Client: What surface does this nanobody cover on its target, a PKD domain-containing protein from Kribbella?

Target: MLAETKSVVFPGLTVKVQPKDRTLVNFENNVYTDDSKVSSTTVTLLGFPVEVQATPISYTWRFGDGTPALTTSTPGKASPGKEIIHKYLKRGNVRLTVTTNYAARYNVAGTGWQYVPGTVPITGPATPLAIHEAIPVLVDPER

Starting nanobody: QVQLQESGGGLVQPGGSLRLSCAASGTNFQIIIMGWYRQAPGKERELVASITNSGFTTYAESVEGRFTISRDNVKNTLYLQMNSLKPEDTAMYYCRDILGGSWGQGTQVTVSS

Folding the sequences together gives this model.
């Protein structure tokens, strides 16, 4: 198995949105992501085991509607925990992403942790969401 | 995601030298561990040298003392200085982002009189 170690250690996370798949203009949408955790693997480099560890430290949310990206220290929570709320002001279709910012470190043959400068940003797959308008009820004046 | 491009291969006489380069490109990438692999005809691809972003290096016994791996983190470029080349060093050489799994296309090194 020659699987890509980076995606195992630094997984791209999927935005979960409530309500799922479709929402209304001006409705409060809860966003979060699952499976955010400290991840670890070991690769062996010519007889040297190298433990690689990734820690999520922040999350950058892109709502797909032209509003600024939002960076949080939490992955959010499913309802009723609702930590990250976004409203869409125009009907249409958007694609939501979250970039998980990982702090990385590695340890060559148990000699001590080496910390990678900066973060490793990993953007997960997009989540589509349809935004609809409530259609006003038209009152017939002849009624 | 990372794109890798090797260069610097060629034909050289025994005892000669070559310097291989691997340019890494892409958006929002961090390459923590890089390596050079080689594949001779009829053989499996083998790791010959690796280097971490902080400069820790490893070498296969068959190349230690003759090959030097290095990297320039500003240019995102990996190098392999190959000295005292032998006919058994003849192979296609590939750079790899070891954690990410990405490979370059390879560059041929041929050591022959």
């Amino acid at each position: 198995m020659l699987a890509e170690t980076k995606s195992v250690v630094f997984p791209g996370l999927t935005v979960k949105v409530q309500p799922k798949d479709r929402t209304l203009v001006n409705f409060e949408n809860n966003v979060y992501t699952d499976d955010s955790k400290v991840s670890s693997t070991t690769v062996t480099l010519l007889g040297f085991p190298v433990e690689v560890q990734a820690t999520p430290i922040s999350y950058t949310w892109r709502f797909g509607d032209g509003t600024p990206a939002l960076t949080t220290s939490t992955p959010g929570k499913a309802s009723p925990g609702k930590e990250i709320i976004h409203k869409y002001l125009k009907r249409g279709n958007v694609r939501l992403t979250v970039t998980t910012n990982y702090a990385a470190r590695y340890n060559v043959a148990g000699t001590g942790w080496q910390y990678v400068p900066g973060t490793v940003p990993i953007t997960g797959p997009a989540t589509p969401l349809a935004i609809h308008e409530a259609i006003p009820v038209l009152v017939d004046p002849e009624r | 995601q990372v794109q890798l491009q090797e260069s610097g291969g060629g034909l050289v006489q025994p005892g000669g030298s070559l310097r291989l380069s691997c340019a890494a490109s892409g958006t929002n990438f961090q390459i923590i561990i890089m390596g050079w692999y080689r594949q001779a005809p009829g053989k499996e691809r083998e790791l010959v040298a690796s280097i971490t972003n902080s400069g820790f290096t490893t070498y296969a016994e068959s190349v230690e003392g003759r090959f030097t791996i290095s990297r320039d983190n500003v240019k995102n470029t990996l190098y392999l200085q190959m000295n005292s080349l032998k006919p058994e060093d003849t192979a296609m050489y590939y750079c790899r982002d070891i954690l990410g799994g990405s490979w370059g296309q390879g560059t041929q090194v041929t050591v022959s009189s």

Consultant: A largely hydrophobic patch of strands and loops, including the target's F10, V43, L45, F48, Y106 and V116. All structures and binding effects here are computed, with no experimental measurement behind them. Numbering runs sequentially along each chain rather than following an antibody scheme. Each mutant is compared with its parent, the best design so far.

Client: What happens to binding with L99→I in CDR3?

Consultant: It is predicted to stay roughly unchanged, so the edit is not kept. The binder's L99 rests against the target's V43 and V52 and makes a backbone hydrogen bond with K6. Isoleucine keeps both valines and adds F10 but loses that bond, plausibly an even trade.

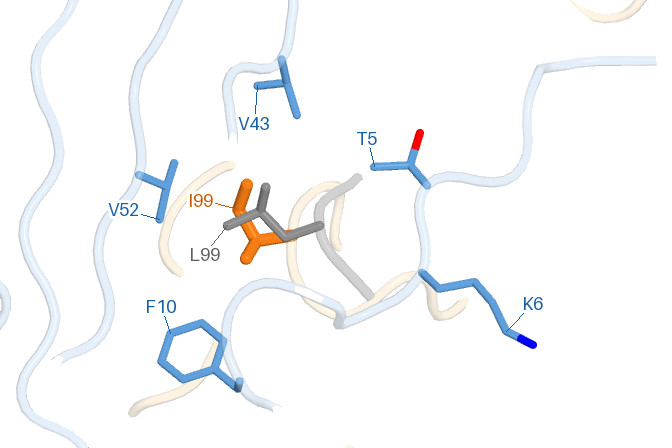
L99→I near the target's K6, F10, V43 and V52, with the old side chain gray, the new one orange and target residues blue. Only one of the repeated predictions is pictured each time, with dashes for its possible hydrogen bonds; only those that persist from model to model count as bonds in the text.

Client: Does F29→D in CDR1 give better affinity than the parent has?

Consultant: No, far poorer predicted affinity, and the mutant has no reliable docked position. The binder's F29 only grazes the target's K6, so contacts don't explain this. Perhaps the ring supports the loop, or a charge is unwelcome here.

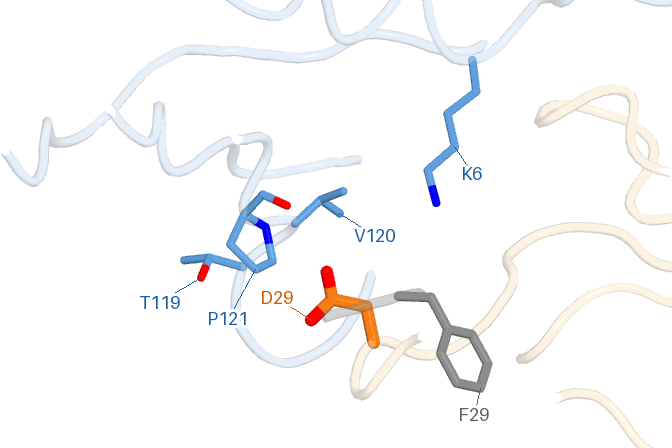
F29→D, overlaid on the parent's pose, near the target's K6, V120 and P121.

Client: Would I32→V in CDR1 with T58→Y in CDR2 be a gain or a loss?

Consultant: A large predicted loss, again without a trustworthy pose. In the parent, I32 touches the target's F10, Y106 and V116, while T58 meets L45, L46 and F48. Valine may underfill the first site or tyrosine crowd the second; the pair can't be separated.

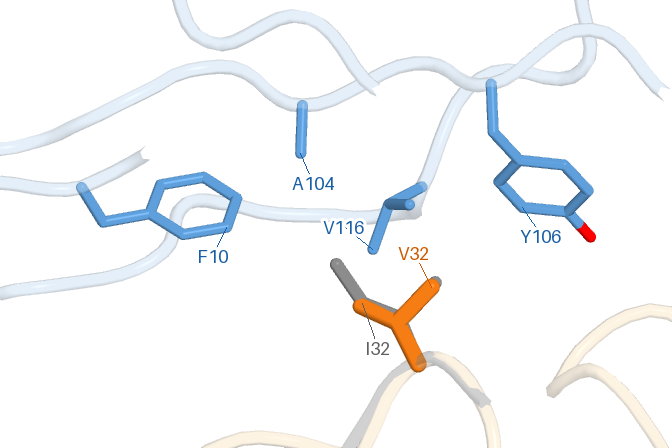
I32→V, overlaid on the parent's pose, near the target's F10, Y106 and V116.

Client: Does the mutant with N53→F and F56→V in CDR2, plus G101→R in CDR3, bind less well?

Consultant: Yes, it is predicted to. Position 53 trades a hydrogen bond to the target's Y106 for contact with P117. The binder's F56 lies against F48 and V108, whereas valine hardly reaches V108. Arginine gains a hydrogen bond to the target's S7 backbone. Losing the ring at 56 is a plausible cause, though no mutant isolates it.

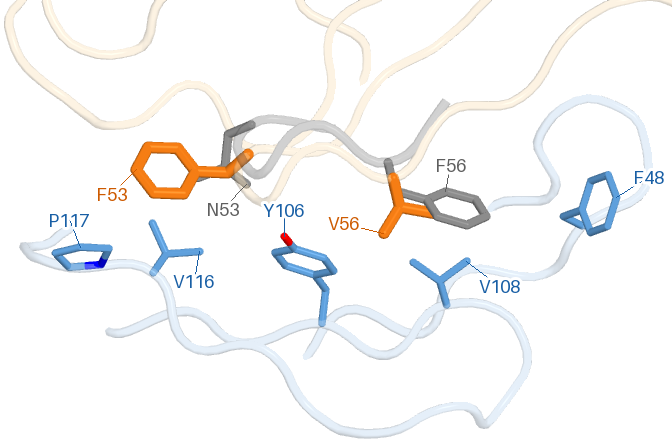
N53→F and F56→V near the target's F48, Y106, V108 and P117.

Client: In your view, is G100→M in CDR3 a gain or a loss?

Consultant: Seemingly a gain, by the predictions, and it becomes the parent. Glycine only brushes the target's E4 and K6, while methionine reaches F10 and I122. A flexible, greasy side chain probably covers hydrophobic surface that glycine leaves bare. The binder's F29 also picks up the target's P121, though Q30 lets go of V116.

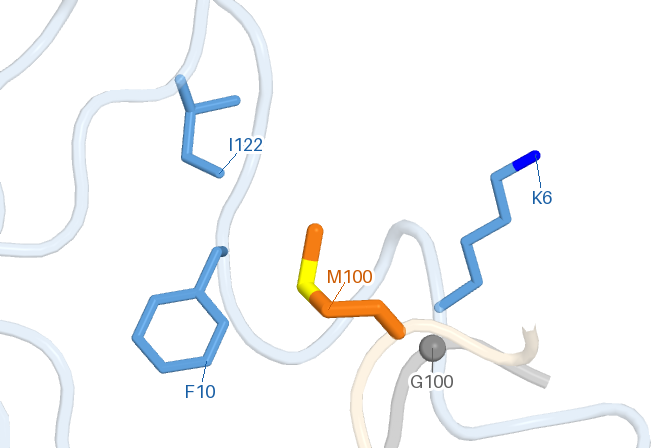
G100→M near the target's K6, F10 and I122.

Client: What happens with F29→Y and Q30→S in CDR1, plus N53→Y in CDR2?

Consultant: Predicted binding improves, and all three carry forward. Y53 replaces a hydrogen bond to the target's Y106 with packing against Y106, V116 and P117, a good match for a ring. S30 touches the target's F10, while Y29 has less contact with V120 and P121 than phenylalanine has. No single edit can take the credit.

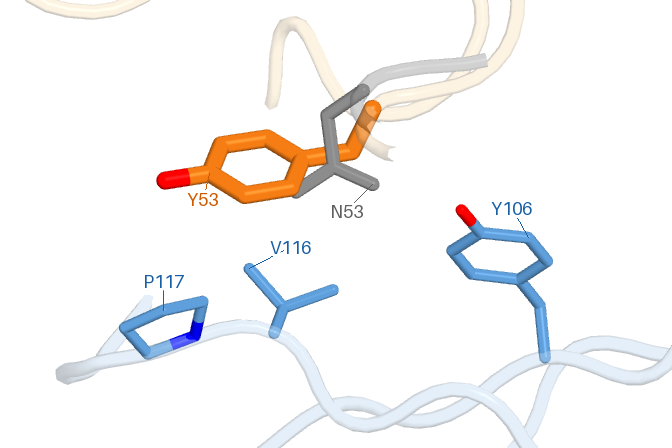
N53→Y near the target's Y106, V116 and P117.

Client: Does I33→L in CDR1 give better affinity?

Consultant: No, about equal predicted affinity, so I33 stays. Both isomers sit against the target's L45 and V50, suggesting that either shape supplies the hydrophobic bulk this spot takes.

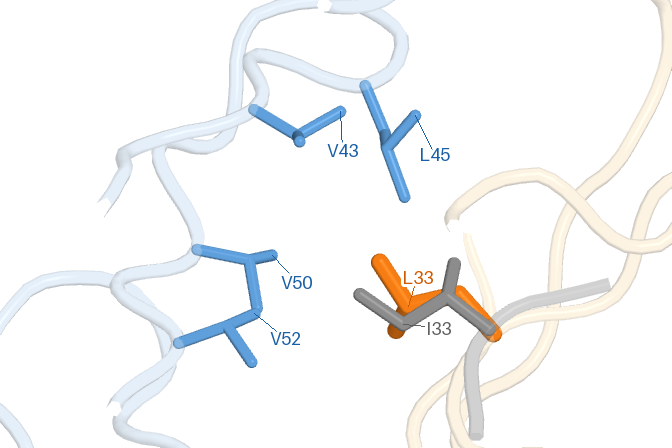
I33→L near the target's V43, L45, V50 and V52.

Client: Would Y53→V in CDR2 be a gain or a loss?

Consultant: Neither, as modelled, and Y53 stays. Valine keeps contact with the target's Y106 but gives up V116 and P117. The ring's longer reach therefore seems dispensable, a reason not to credit the earlier gain to it alone.

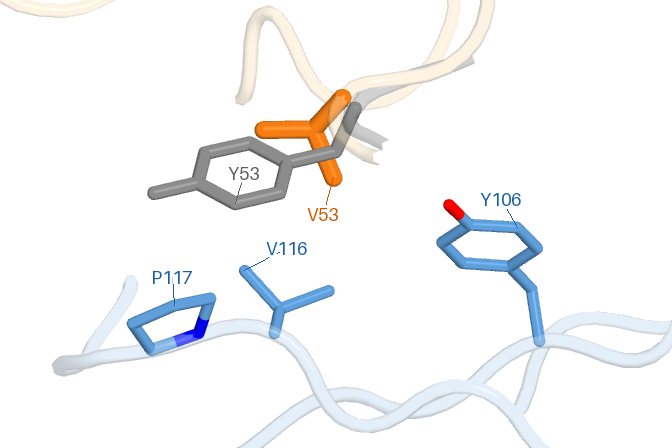
Y53→V near the target's Y106, V116 and P117.

Client: Does the Y29→R mutant in CDR1 bind less well?

Consultant: No, just as well in the predictions, and the parent stands. Tyrosine skims the target's V120 and I122; arginine lies against V120, presumably using its long carbon stem. So position 29 can accept a charge and do without a ring. Aspartate's trouble in the starting design may be its shortness or its negative sign.

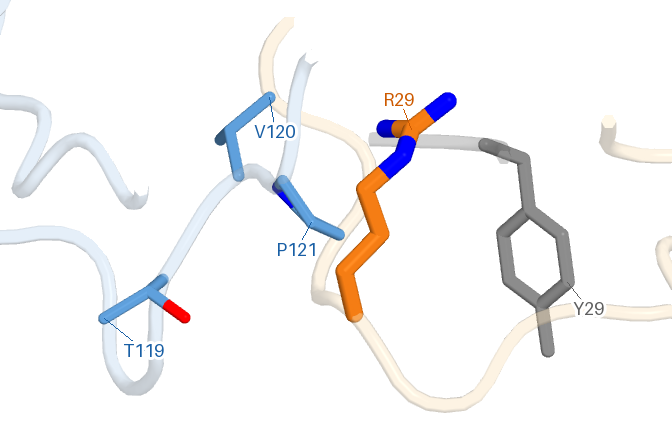
Y29→R, with the parent overlaid on the mutant's pose, near the target's T119, V120 and P121.

Client: How do you read M100→F in CDR3, gain or loss?

Consultant: Seemingly a wash in the computed result, so M100 stays. In this parent methionine touches the target's F10, and phenylalanine touches both F10 and I122. Having a sizeable hydrophobic side chain here appears to matter more than which one.

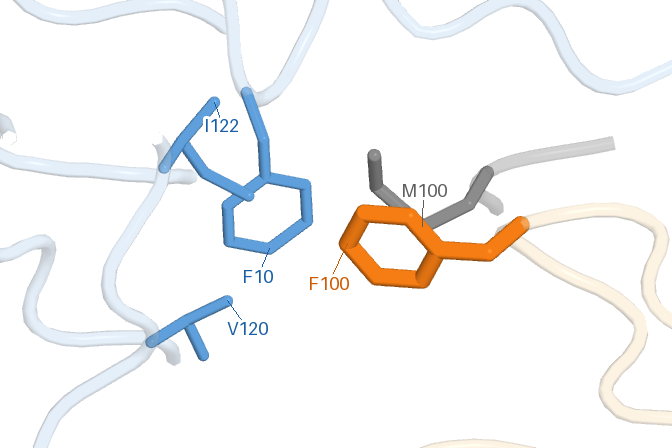
M100→F near the target's F10, V120 and I122.

Client: What happens with N28→D and S30→I, both in CDR1?

Consultant: Predicted binding hardly moves, and neither is kept. The binder's N28 touches the target's I122 and hydrogen-bonds to the T123 backbone, whereas aspartate holds no lasting contact. Position 30 shifts from the target's F10 to V116 and P117. The effects may cancel, or both may be small.

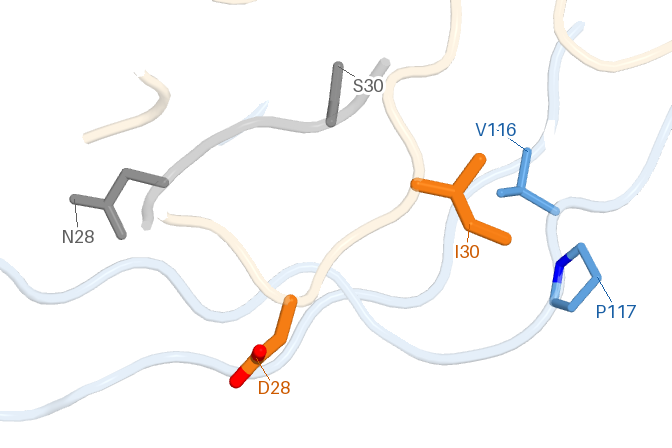
S30→I and N28→D, with the parent overlaid on the mutant's pose, near the target's V116 and P117.

Client: Do T52→F and Y59→L in CDR2 give better affinity?

Consultant: No, poorer predicted affinity. The binder's T52 both touches and hydrogen-bonds to the target's Y106. Phenylalanine spreads over L45, V50, Y106 and V108 but cannot make that bond, and the binder's I33, S50 and T58 lose contacts with V50 or L45. The ring may be displacing its neighbours. Position 59 just grazes the target's L46 either way, though its edit could contribute.

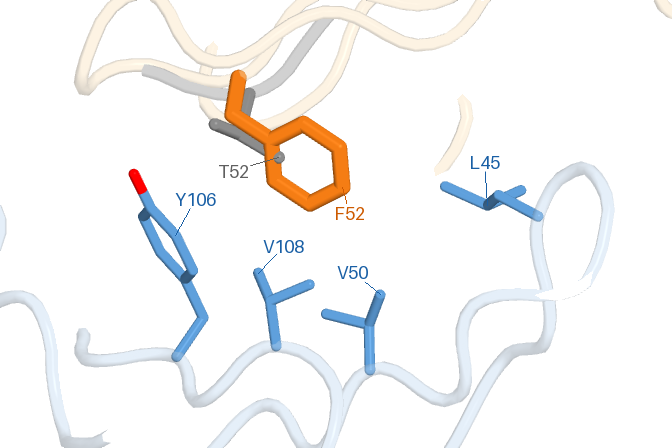
T52→F near the target's L45, V50, Y106 and V108.

Client: Would S30→Y in CDR1, T52→A in CDR2 and I98→D in CDR3 be a gain or a loss?

Consultant: A large predicted loss. Y30 finds the target's V116 and P117, but alanine gives up both the bond and the packing with Y106. The binder's I98 rests on the target's L45, which aspartate scarcely meets. A carboxylate beside a hydrophobic strand is probably costly, although the blame can't be divided.

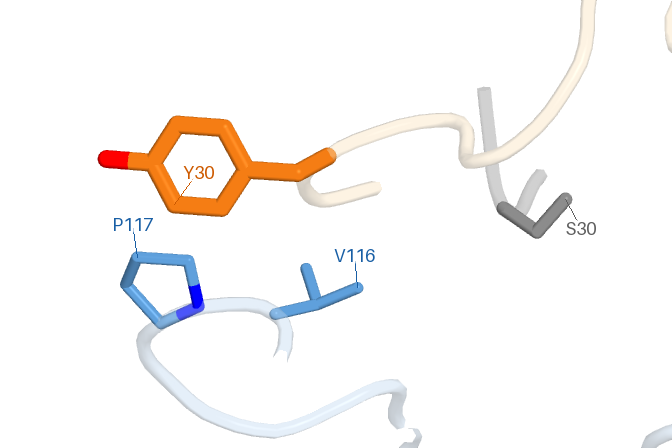
S30→Y, with the parent overlaid on the mutant's pose, near the target's V116 and P117.

Client: Does the mutant with I32→L in CDR1, plus Y53→N and S54→N in CDR2, bind less well?

Consultant: Yes, less well as modelled. Leucine keeps the target's V116 but loses F10 and Y106, and N53 makes only glancing contact with Y106. N54 retains serine's hydrogen bonds to Y106 and adds one to the target's Q114. That extra bond may be too little to repay the lost packing.

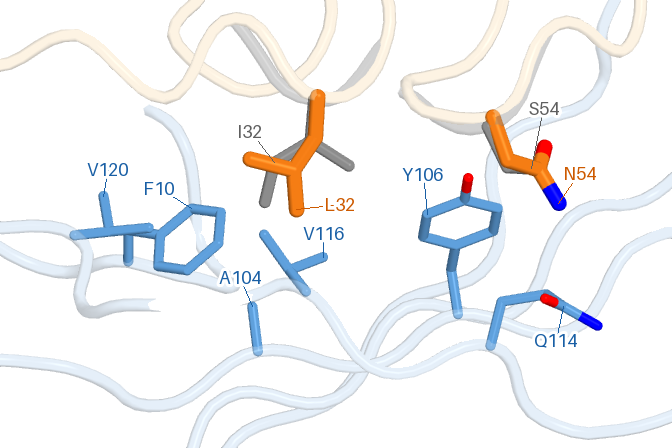
I32→L and S54→N near the target's F10, Y106, Q114 and V116.

Client: What is your view of S30→T in CDR1 with L99→I in CDR3, gain or loss?

Consultant: Seemingly a gain in predicted binding, and both enter the parent. Serine touches the target's F10; threonine instead packs against V116 and P117 and hydrogen-bonds to the P117 backbone, as suits a residue with both a methyl and a hydroxyl. I99 keeps the target's F10, V43 and V52, adding T5 and a backbone bond with K6. L99→I alone is neutral in the starting design, so threonine or the changed surroundings may make the difference.

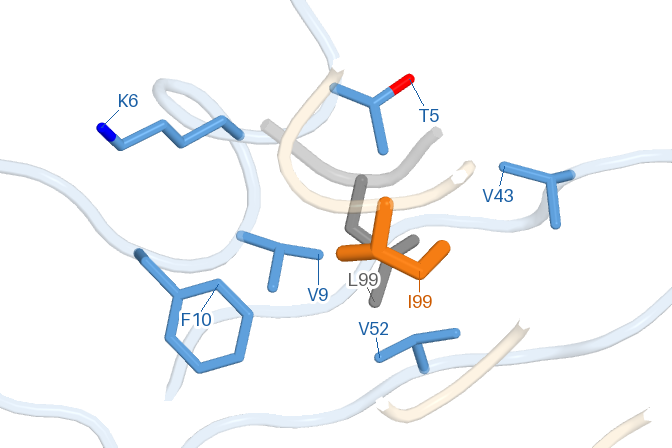
L99→I near the target's T5, K6, F10, V43 and V52.

Client: What happens with Y59→M in CDR2, plus R96→G and I99→V in CDR3?

Consultant: Predicted binding gets weaker, so the parent stands. The shorter V99 keeps the target's F10 and V52 but loses T5, V43 and the K6 bond; the binder's T30 also loses its bond to P117. Positions 59 and 96 have little target contact before or after, which points toward 99, though glycine at 96 could also loosen the loop.

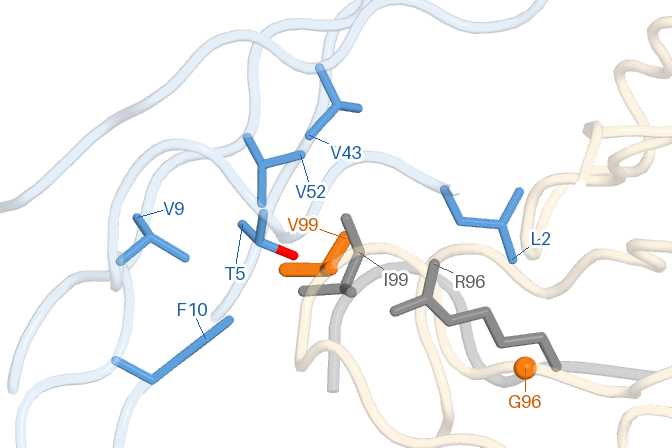
I99→V and R96→G near the target's L2, T5, F10, V43 and V52.

Client: Which design is best overall?

Consultant: The one carrying F29→Y, Q30→T, N53→Y, L99→I and G100→M. It is predicted to bind far better than the start, with a confidently modelled interface.

Final nanobody: QVQLQESGGGLVQPGGSLRLSCAASGTNYTIIIMGWYRQAPGKERELVASITYSGFTTYAESVEGRFTISRDNVKNTLYLQMNSLKPEDTAMYYCRDIIMGSWGQGTQVTVSS

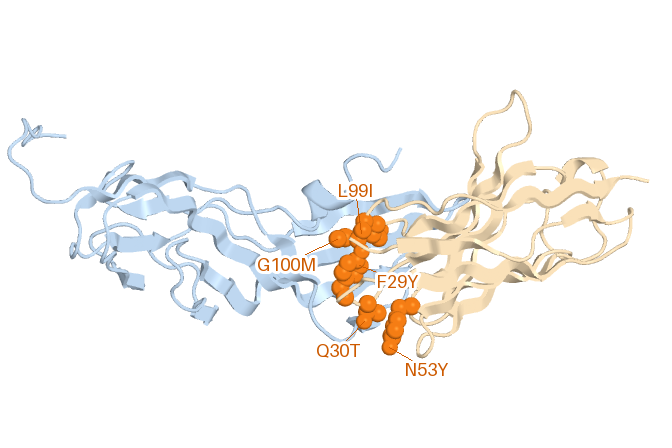
The whole final complex, with the target pale blue, the binder pale orange and side chains that differ from the start as orange spheres.

Client: So what does this target want from a binder?

Consultant: The predictions favor broad hydrophobic cover with a few well-placed hydrogen bonds. In CDR3, they favor methionine or phenylalanine at 100 against the target's F10, isoleucine or leucine at 99 against V43 and V52, and I98 against L45. In CDR1, the best design has I32 among the target's F10, Y106 and V116, I33 on L45 and V50, and T30 bonded to the P117 backbone. In CDR2, small hydroxyl-bearing T52 and S54 bond to the target's Y106, while F56 and T58 cover F48, with framework L47 beside L45 and L46.

There is latitude at binder positions 29 (tyrosine or arginine), 33 (isoleucine or leucine) and 53 (tyrosine or valine). The predictions argue against aspartate at 29. Less certainly, since these edits come in groups, they disfavor aspartate at 98, valine at 56 or 99, tyrosine at 58, and replacing I32 or T52.